# Fitting a minibinder to a KTSC domain-containing protein

The surface covered by this binder combines an exposed strand, a helix bearing charged side chains and a tyrosine, and a proline-containing tail. It belongs to a KTSC domain-containing protein from Weeksellaceae. All structures and outcomes here are computed rather than measured, so real binding may differ.

Target sequence: MLNAQEIKLNDFKLIAYDIEAKNVSILSYSTLDKNGKLNVYLKRHKDTVFYSYQLTNEEVEKVNQLSFGKLQDFVVRKKLDKSTYYAGNRNYINFKVKNNNEKLCFIPPFMSSSFNDIIDLLKEKVYKQDDSARISEFEINFDQIKNDIQKQNEIDNYLPEKSLPPIRK

Starting minibinder, 74 residues: SKLIRQFKRIEIELSDAPEVTDEDYELHERVYRAMREISRQNPLVNAIVFLDEKNKKIIIDLDYLIYPEDLKNQ

Here is the predicted structure of the unmutated complex.
């Protein structure tokens, strides 16, 4: 490790999920270790695949910017304009910094640009699907993660419902 | 190459009627469902769908990540 910057976020997880009523479905699951190794589970239409990517020192420095404040400080809005509906997926981020456990359910339209730039760097790797980076499966405690997301979804209760637009009047 | 974030607004004209019709509301629902499915198939694409009743338009605000070389092919 030649002058490698260390990830300052412990137990880092970034998860894309869908939720319908109380049922959480995991679409992608990423962990990031102290050496900047990003391990990825990706659910595709017909299969699941696993990847591993090594972040550069520049990328590690960018991700470490998440440690500069609390996750809630990156939230810049908590509601959509009237008659506006979000069609994307939800995201869950979790990490520890010096014994503080940070958790957040979010969607990109509610987050600051600086936060989204960091997450975009990670999402590029998650969805890159680079065959040369494929690895064998690793264990994921899906029941635990779904439960954690469900609890955090109740705390971040301002995220838009996935429900259909109202039928008028 | 590196993904870049793009923002694009798509506007769909509603019917010629003076007020928003039931058919216009049905179109709004179909557009939302289509965007939801696109986002499910391509997690790099996010959309906000808005029914602008005053201007009789459906507005789709796309927020997506794409490689610069793929922009030339769109």

Each mutant is built on, and compared with, the best design so far, called the template. Mutations always refer to the binder.

## The binder's helix and the following loop

What is the likely effect of Y32M+L44Q? Likely no real change in predicted binding. In the binder's helix, methionine keeps the tyrosine's contacts with target Y85, A87 and P165 but loses its hydrogen bond to the backbone of target Y86. In the loop, glutamine rests against target Y127 as leucine does. New hydrogen bonds from binder S39 to target A87 and N89 may offset the loss.

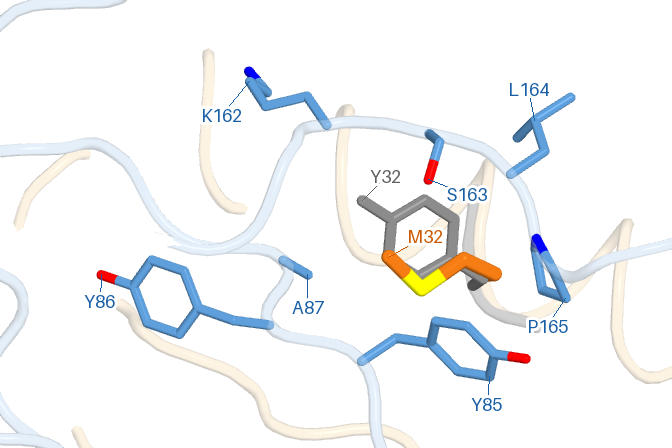
Y32M is shown near target Y85, Y86, A87 and P165, with the old side chain gray, the new one orange and target residues blue. Each close-up shows one of several predicted models, with close polar atoms joined by dashes; some don't hold up in repeat predictions, and the text doesn't count them.

How would you characterise the outcome of Y25F? Binding is predicted to be essentially unchanged. This helix tyrosine lies against R168 in the target's tail, and phenylalanine touches both that residue and its neighbour I167. The hydroxyl therefore seems dispensable.

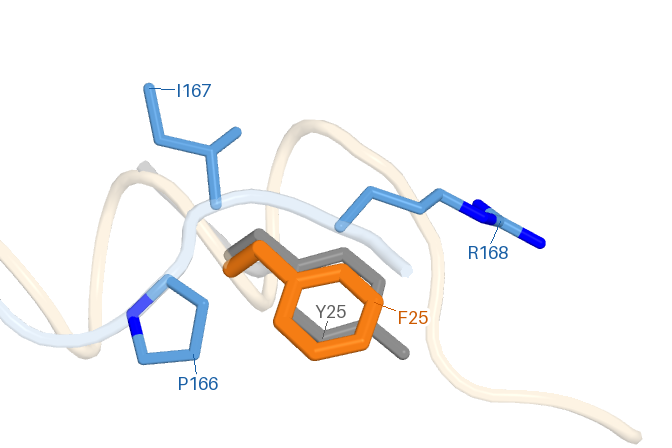
Y25F is shown beside target P166, I167 and R168.

Is it true that D22Y+Y25W would impair recognition? No, modelled recognition holds steady. Helix position 22 trades a salt bridge with target R168 for packing against target I167 and K169. The tryptophan touches target I167 and R168 and hydrogen bonds to the latter's backbone, while binder L51 loses its backbone bond to target S83. Gains and losses may cancel.

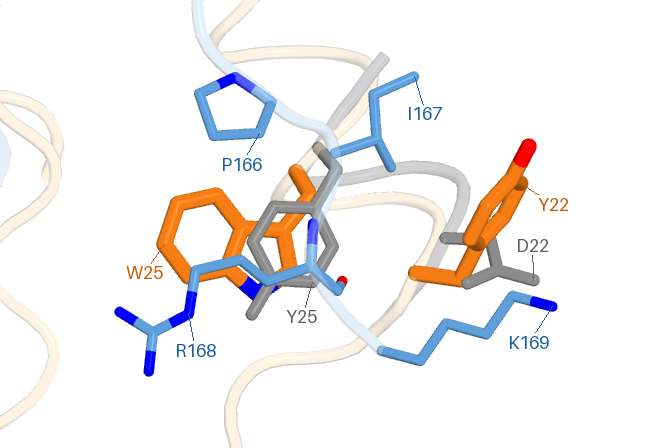
D22Y+Y25W is shown along target P166 to K169.

Is R5M+L44D better, worse or a tie? The prediction is a tie. On the binder's first strand, methionine gives up the arginine's salt bridge and only grazes target D120. Aspartate at 44 stays against target Y127, where binder L65 now joins it. The salt bridge does not appear essential.

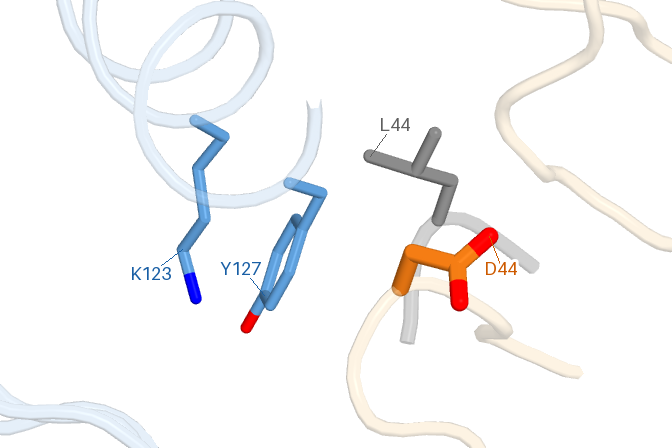
L44D is shown with target K123 and Y127.

Would you call S39F+L44D a gain, a loss or neutral? It is a predicted loss, and the mutant cannot be placed reliably on the target. In the template, L44 meets target Y127, and S39 in the helix just reaches target A87, G88 and N89. Since L44D is tolerated alongside R5M, crowding by the phenyl ring is a plausible cause, though S39F is not tested alone.

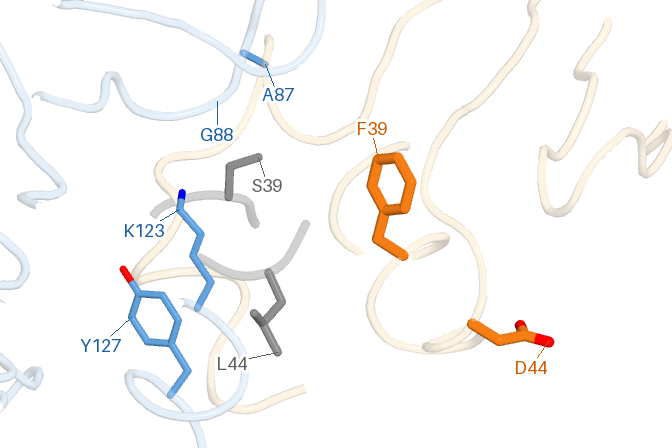
S39F+L44D is laid onto the template's pose near target A87, G88, K123 and Y127.

What is E29I+R36V likely to do? It brings a gain in predicted binding. Glutamate at 29 hardly reaches target L164, whereas isoleucine settles against target I167. Further along the helix, valine keeps the arginine's contacts with target A87 and K162 without putting a positive charge beside that lysine. Added nonpolar contact, reduced repulsion or both may outweigh the lost backbone bond between binder L51 and target S83. This mutant becomes the template.

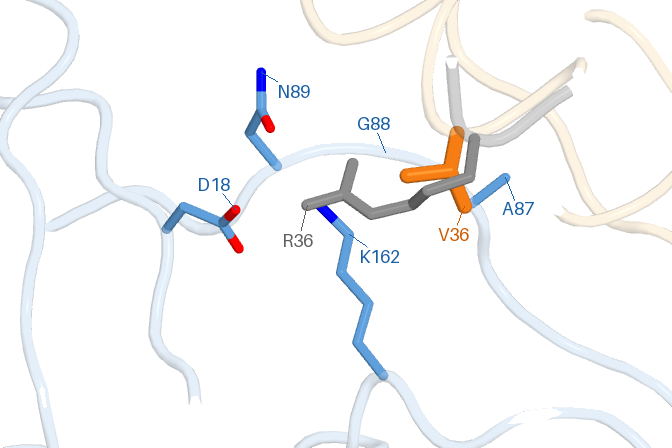
R36V is shown among target A87, G88, N89 and K162.

## Around the target's helix

How does binding fare with Y67P? It is expected to stay about the same. The loop tyrosine hydrogen bonds to target E124, while proline makes no lasting contact. Either that bond adds little, or new contacts of binder Y32 with target L164 and binder N46 with target P108 compensate.

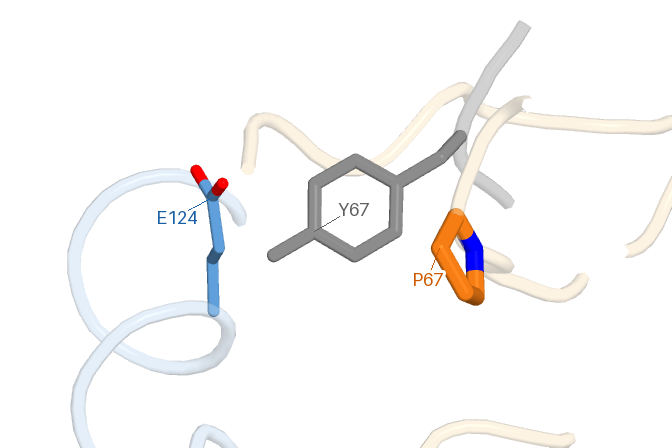
Y67P is shown with target E124.

Would R33N+L44H impair recognition? No, predicted recognition stays level. The shorter asparagine largely lets go of target L164, and histidine keeps target Y127 but not K123. Binder L51 regains its backbone bond to target S83. Once again, position 44 accepts a polar residue.

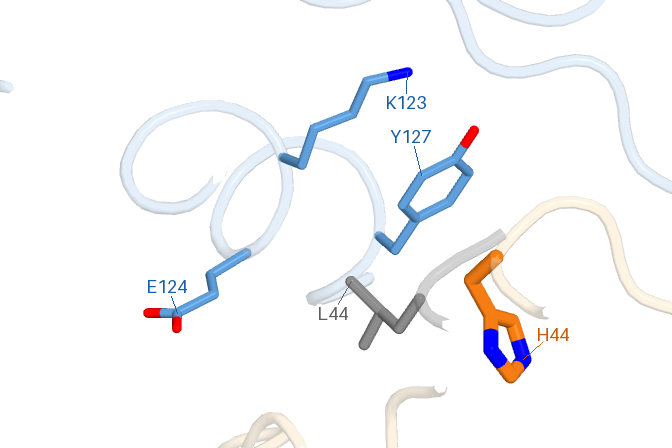
L44H is shown beside target K123, E124 and Y127.

Which tag fits K2H+L3Q: better, worse or tie? It is computed to tie. In the binder's opening loop, K2 has no stable partner and histidine only brushes target E124. Glutamine at 3 leans on that glutamate just as leucine does, so little changes locally.

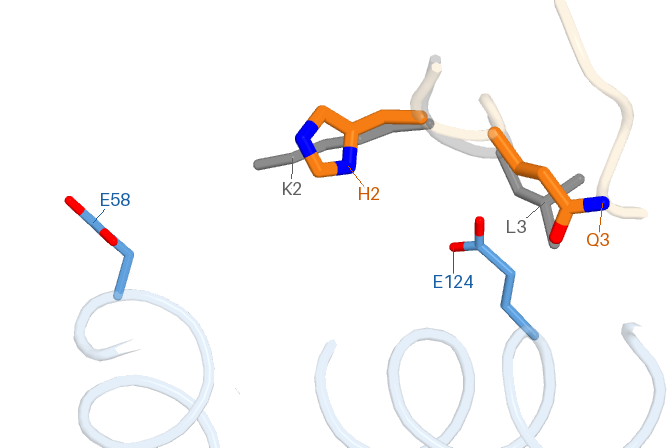
K2H+L3Q is shown with target E58 and E124.

## The paired strands and their surroundings

Is Y25F+A47K a gain, a loss or neutral? It is a large predicted loss, with no dependable model of the complex. In the template, Y25 touches target I167 and R168, while A47, on the binder's second strand, pairs backbone to backbone with target A87. Y25F alone is neutral on the earlier template, which points to A47K. A long, charged side chain probably cannot fit where the strands meet.

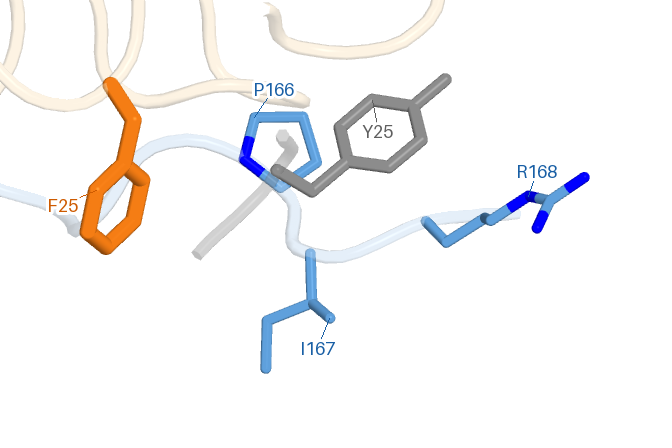
Y25F is laid onto the template's pose beside target P166, I167 and R168.

What effect would you expect from Y25E+M35A? A loss in binding is predicted, and the binder's placement becomes uncertain. Glutamate removes the ring that lies against target I167 and R168. M35 scarcely touches target A87, but shortening it could loosen the packing of the binder's own helix. Either mutation, or both, could be responsible.

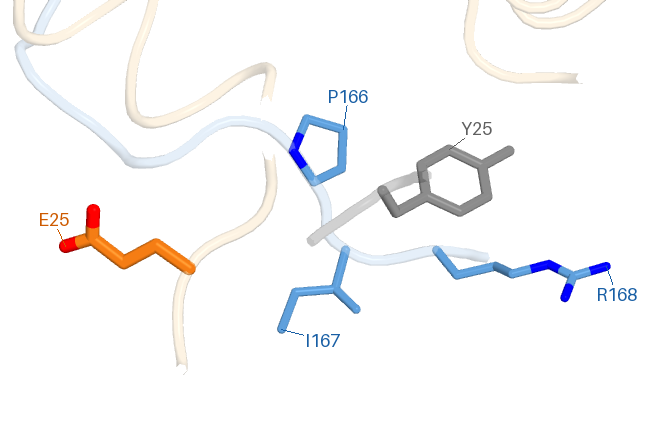
Y25E is laid onto the template's pose near target P166, I167 and R168.

How would you describe binding after L3Y+L51N? It is predicted to be impaired. Tyrosine keeps the leucine's contact with target E124, and asparagine on the second strand forms a backbone bond to target S83, which L51 only skims. Elsewhere, binder I29 leaves target I167 and binder F50 leaves target T84, while binder S39 and N46 gain contacts. This mixed picture does not clearly explain the result.

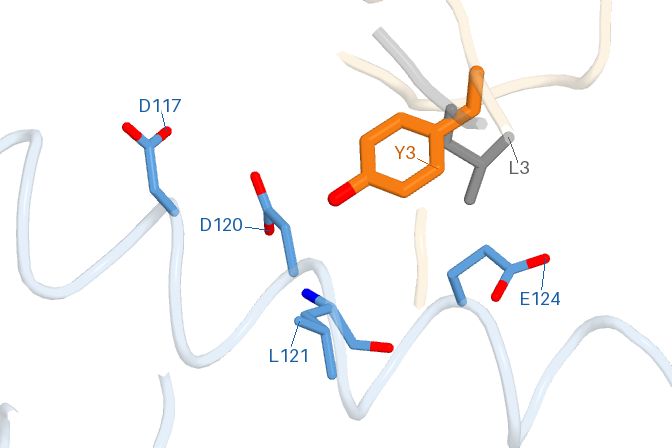
L3Y is shown near target D117, D120, L121 and E124.

Is it true that I48L would impair recognition? No, predicted recognition improves greatly. Leucine on the second strand keeps the isoleucine's contacts with target T84 and P109 and also reaches target Y86. Binder Y32 gains packing against target Y86 and L164, and binder S39 hydrogen bonds to the backbone of target G88. Moving the side chain's branch one carbon outward seems to fill this largely nonpolar site better and help seat the helix. I48L joins the template.

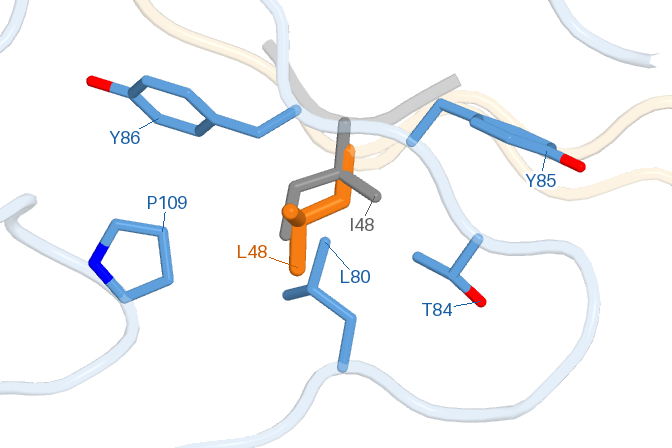
I48L is shown among target L80, T84, Y85, Y86 and P109.

## The flanks of the interface

Does P43I come out better, worse or tied? It is predicted to be worse. The loop proline rests on target Y127, and isoleucine touches target V126 as well. Several nearby contacts appear, though binder I29 loses target P165. The contacts offer no clear explanation, but proline's rigid ring may help hold the loop in shape.

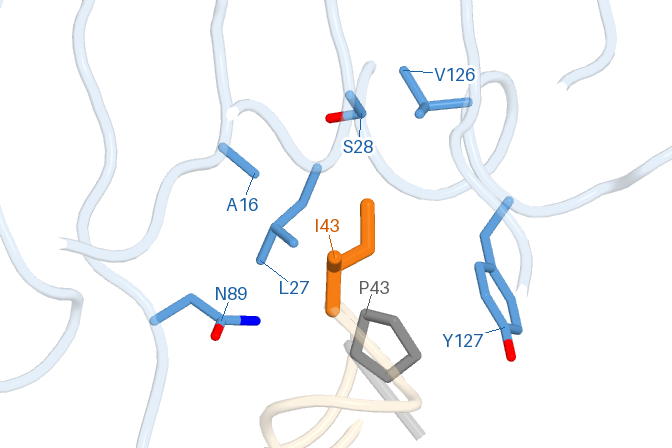
P43I is shown near target N89, V126 and Y127.

What is the likely effect of I29R+R33E? Modelled binding improves. Arginine at 29 keeps the isoleucine's contacts with target P165 and I167, adds target L164 and hydrogen bonds to the backbone of P165. Position 33 mostly withdraws from target L164, while binder E26 meets target I167 and binder F50 regains target T84. Arginine's long stem and polar tip plausibly suit a tail offering nonpolar side chains and free carbonyls, although neither mutation is isolated. Both enter the template.

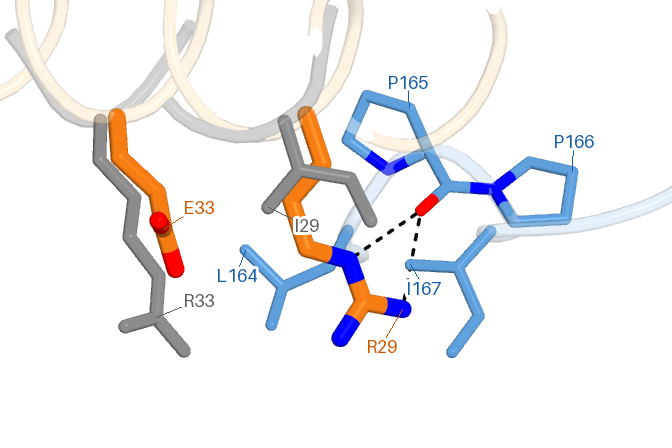
I29R+R33E is shown along target L164 to I167.

How would you characterise E33D+A47S? Predicted binding is about unchanged. Either acid at 33 makes only glancing contact with target L164. Serine preserves the backbone bond from position 47 to target A87, presumably because it is small enough to fit. Binder S39 loses its bond to target G88 at no evident cost.

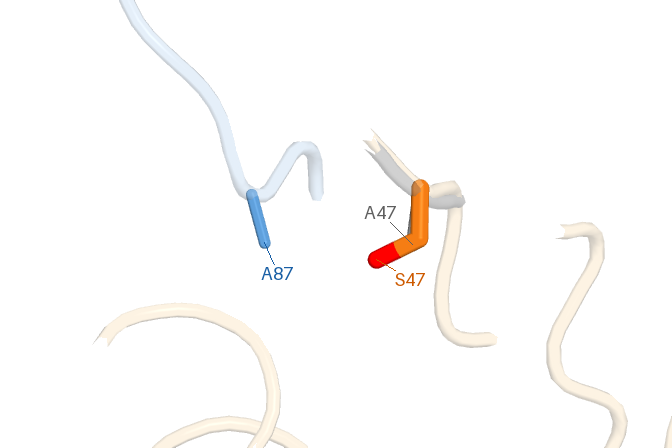
A47S is shown with target A87.

Would you label L44I a gain, a loss or neutral? It is a computed loss. Both isomers lie against target Y127, and the only contact lost is a distant one, between binder E26 and target I167. The local contacts leave this unexplained. Glutamine, aspartate and histidine are each tolerated here in a double mutant, so branching next to the backbone may be what this loop disfavors.

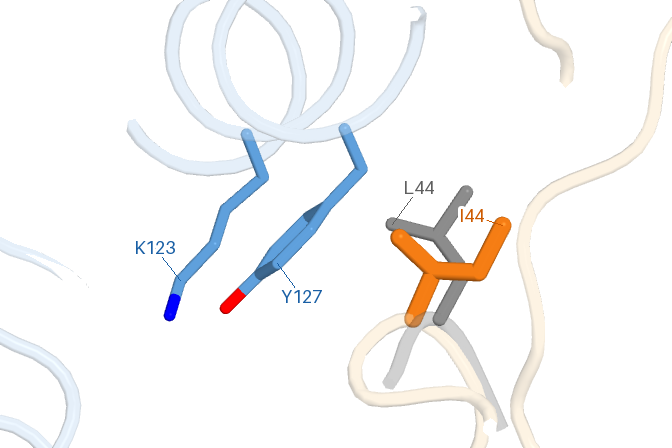
L44I is shown beside target K123 and Y127.

## The whole interface

The best design carries E29R+R33E+R36V+I48L relative to the start and is predicted to bind far better.

Final sequence: SKLIRQFKRIEIELSDAPEVTDEDYELHRRVYEAMVEISRQNPLVNALVFLDEKNKKIIIDLDYLIYPEDLKNQ

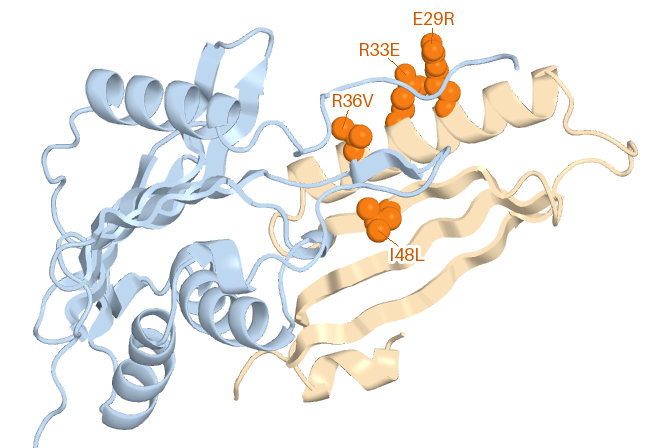
The final complex is shown with the target pale blue, the binder pale orange and side chains that differ from the start as orange spheres.

The predictions favor a binder whose second strand pairs with the target, with binder positions 47, 49 and 51 bonding to the backbones of target A87, Y85 and S83. The clearest preference is for leucine over isoleucine at 48, against target L80, T84, Y86 and P109. Next to it, position 47 appears to need a small residue such as alanine or serine.

Along the target's tail, the favored helix offers an aromatic ring at 25, arginine at 29 together with an acid at 33, and a large packing residue at 32. Valine at 36 avoids a like charge beside target K162. Against target Y127, the predictions prefer proline at 43 and leucine at 44 to isoleucine at either position. Binder positions 2, 5, 22 and 67 look more forgiving.

On the less direct evidence of double mutants, the predictions also argue against lysine at 47, a bulky ring at 39, and the combinations Y25E+M35A and L3Y+L51N.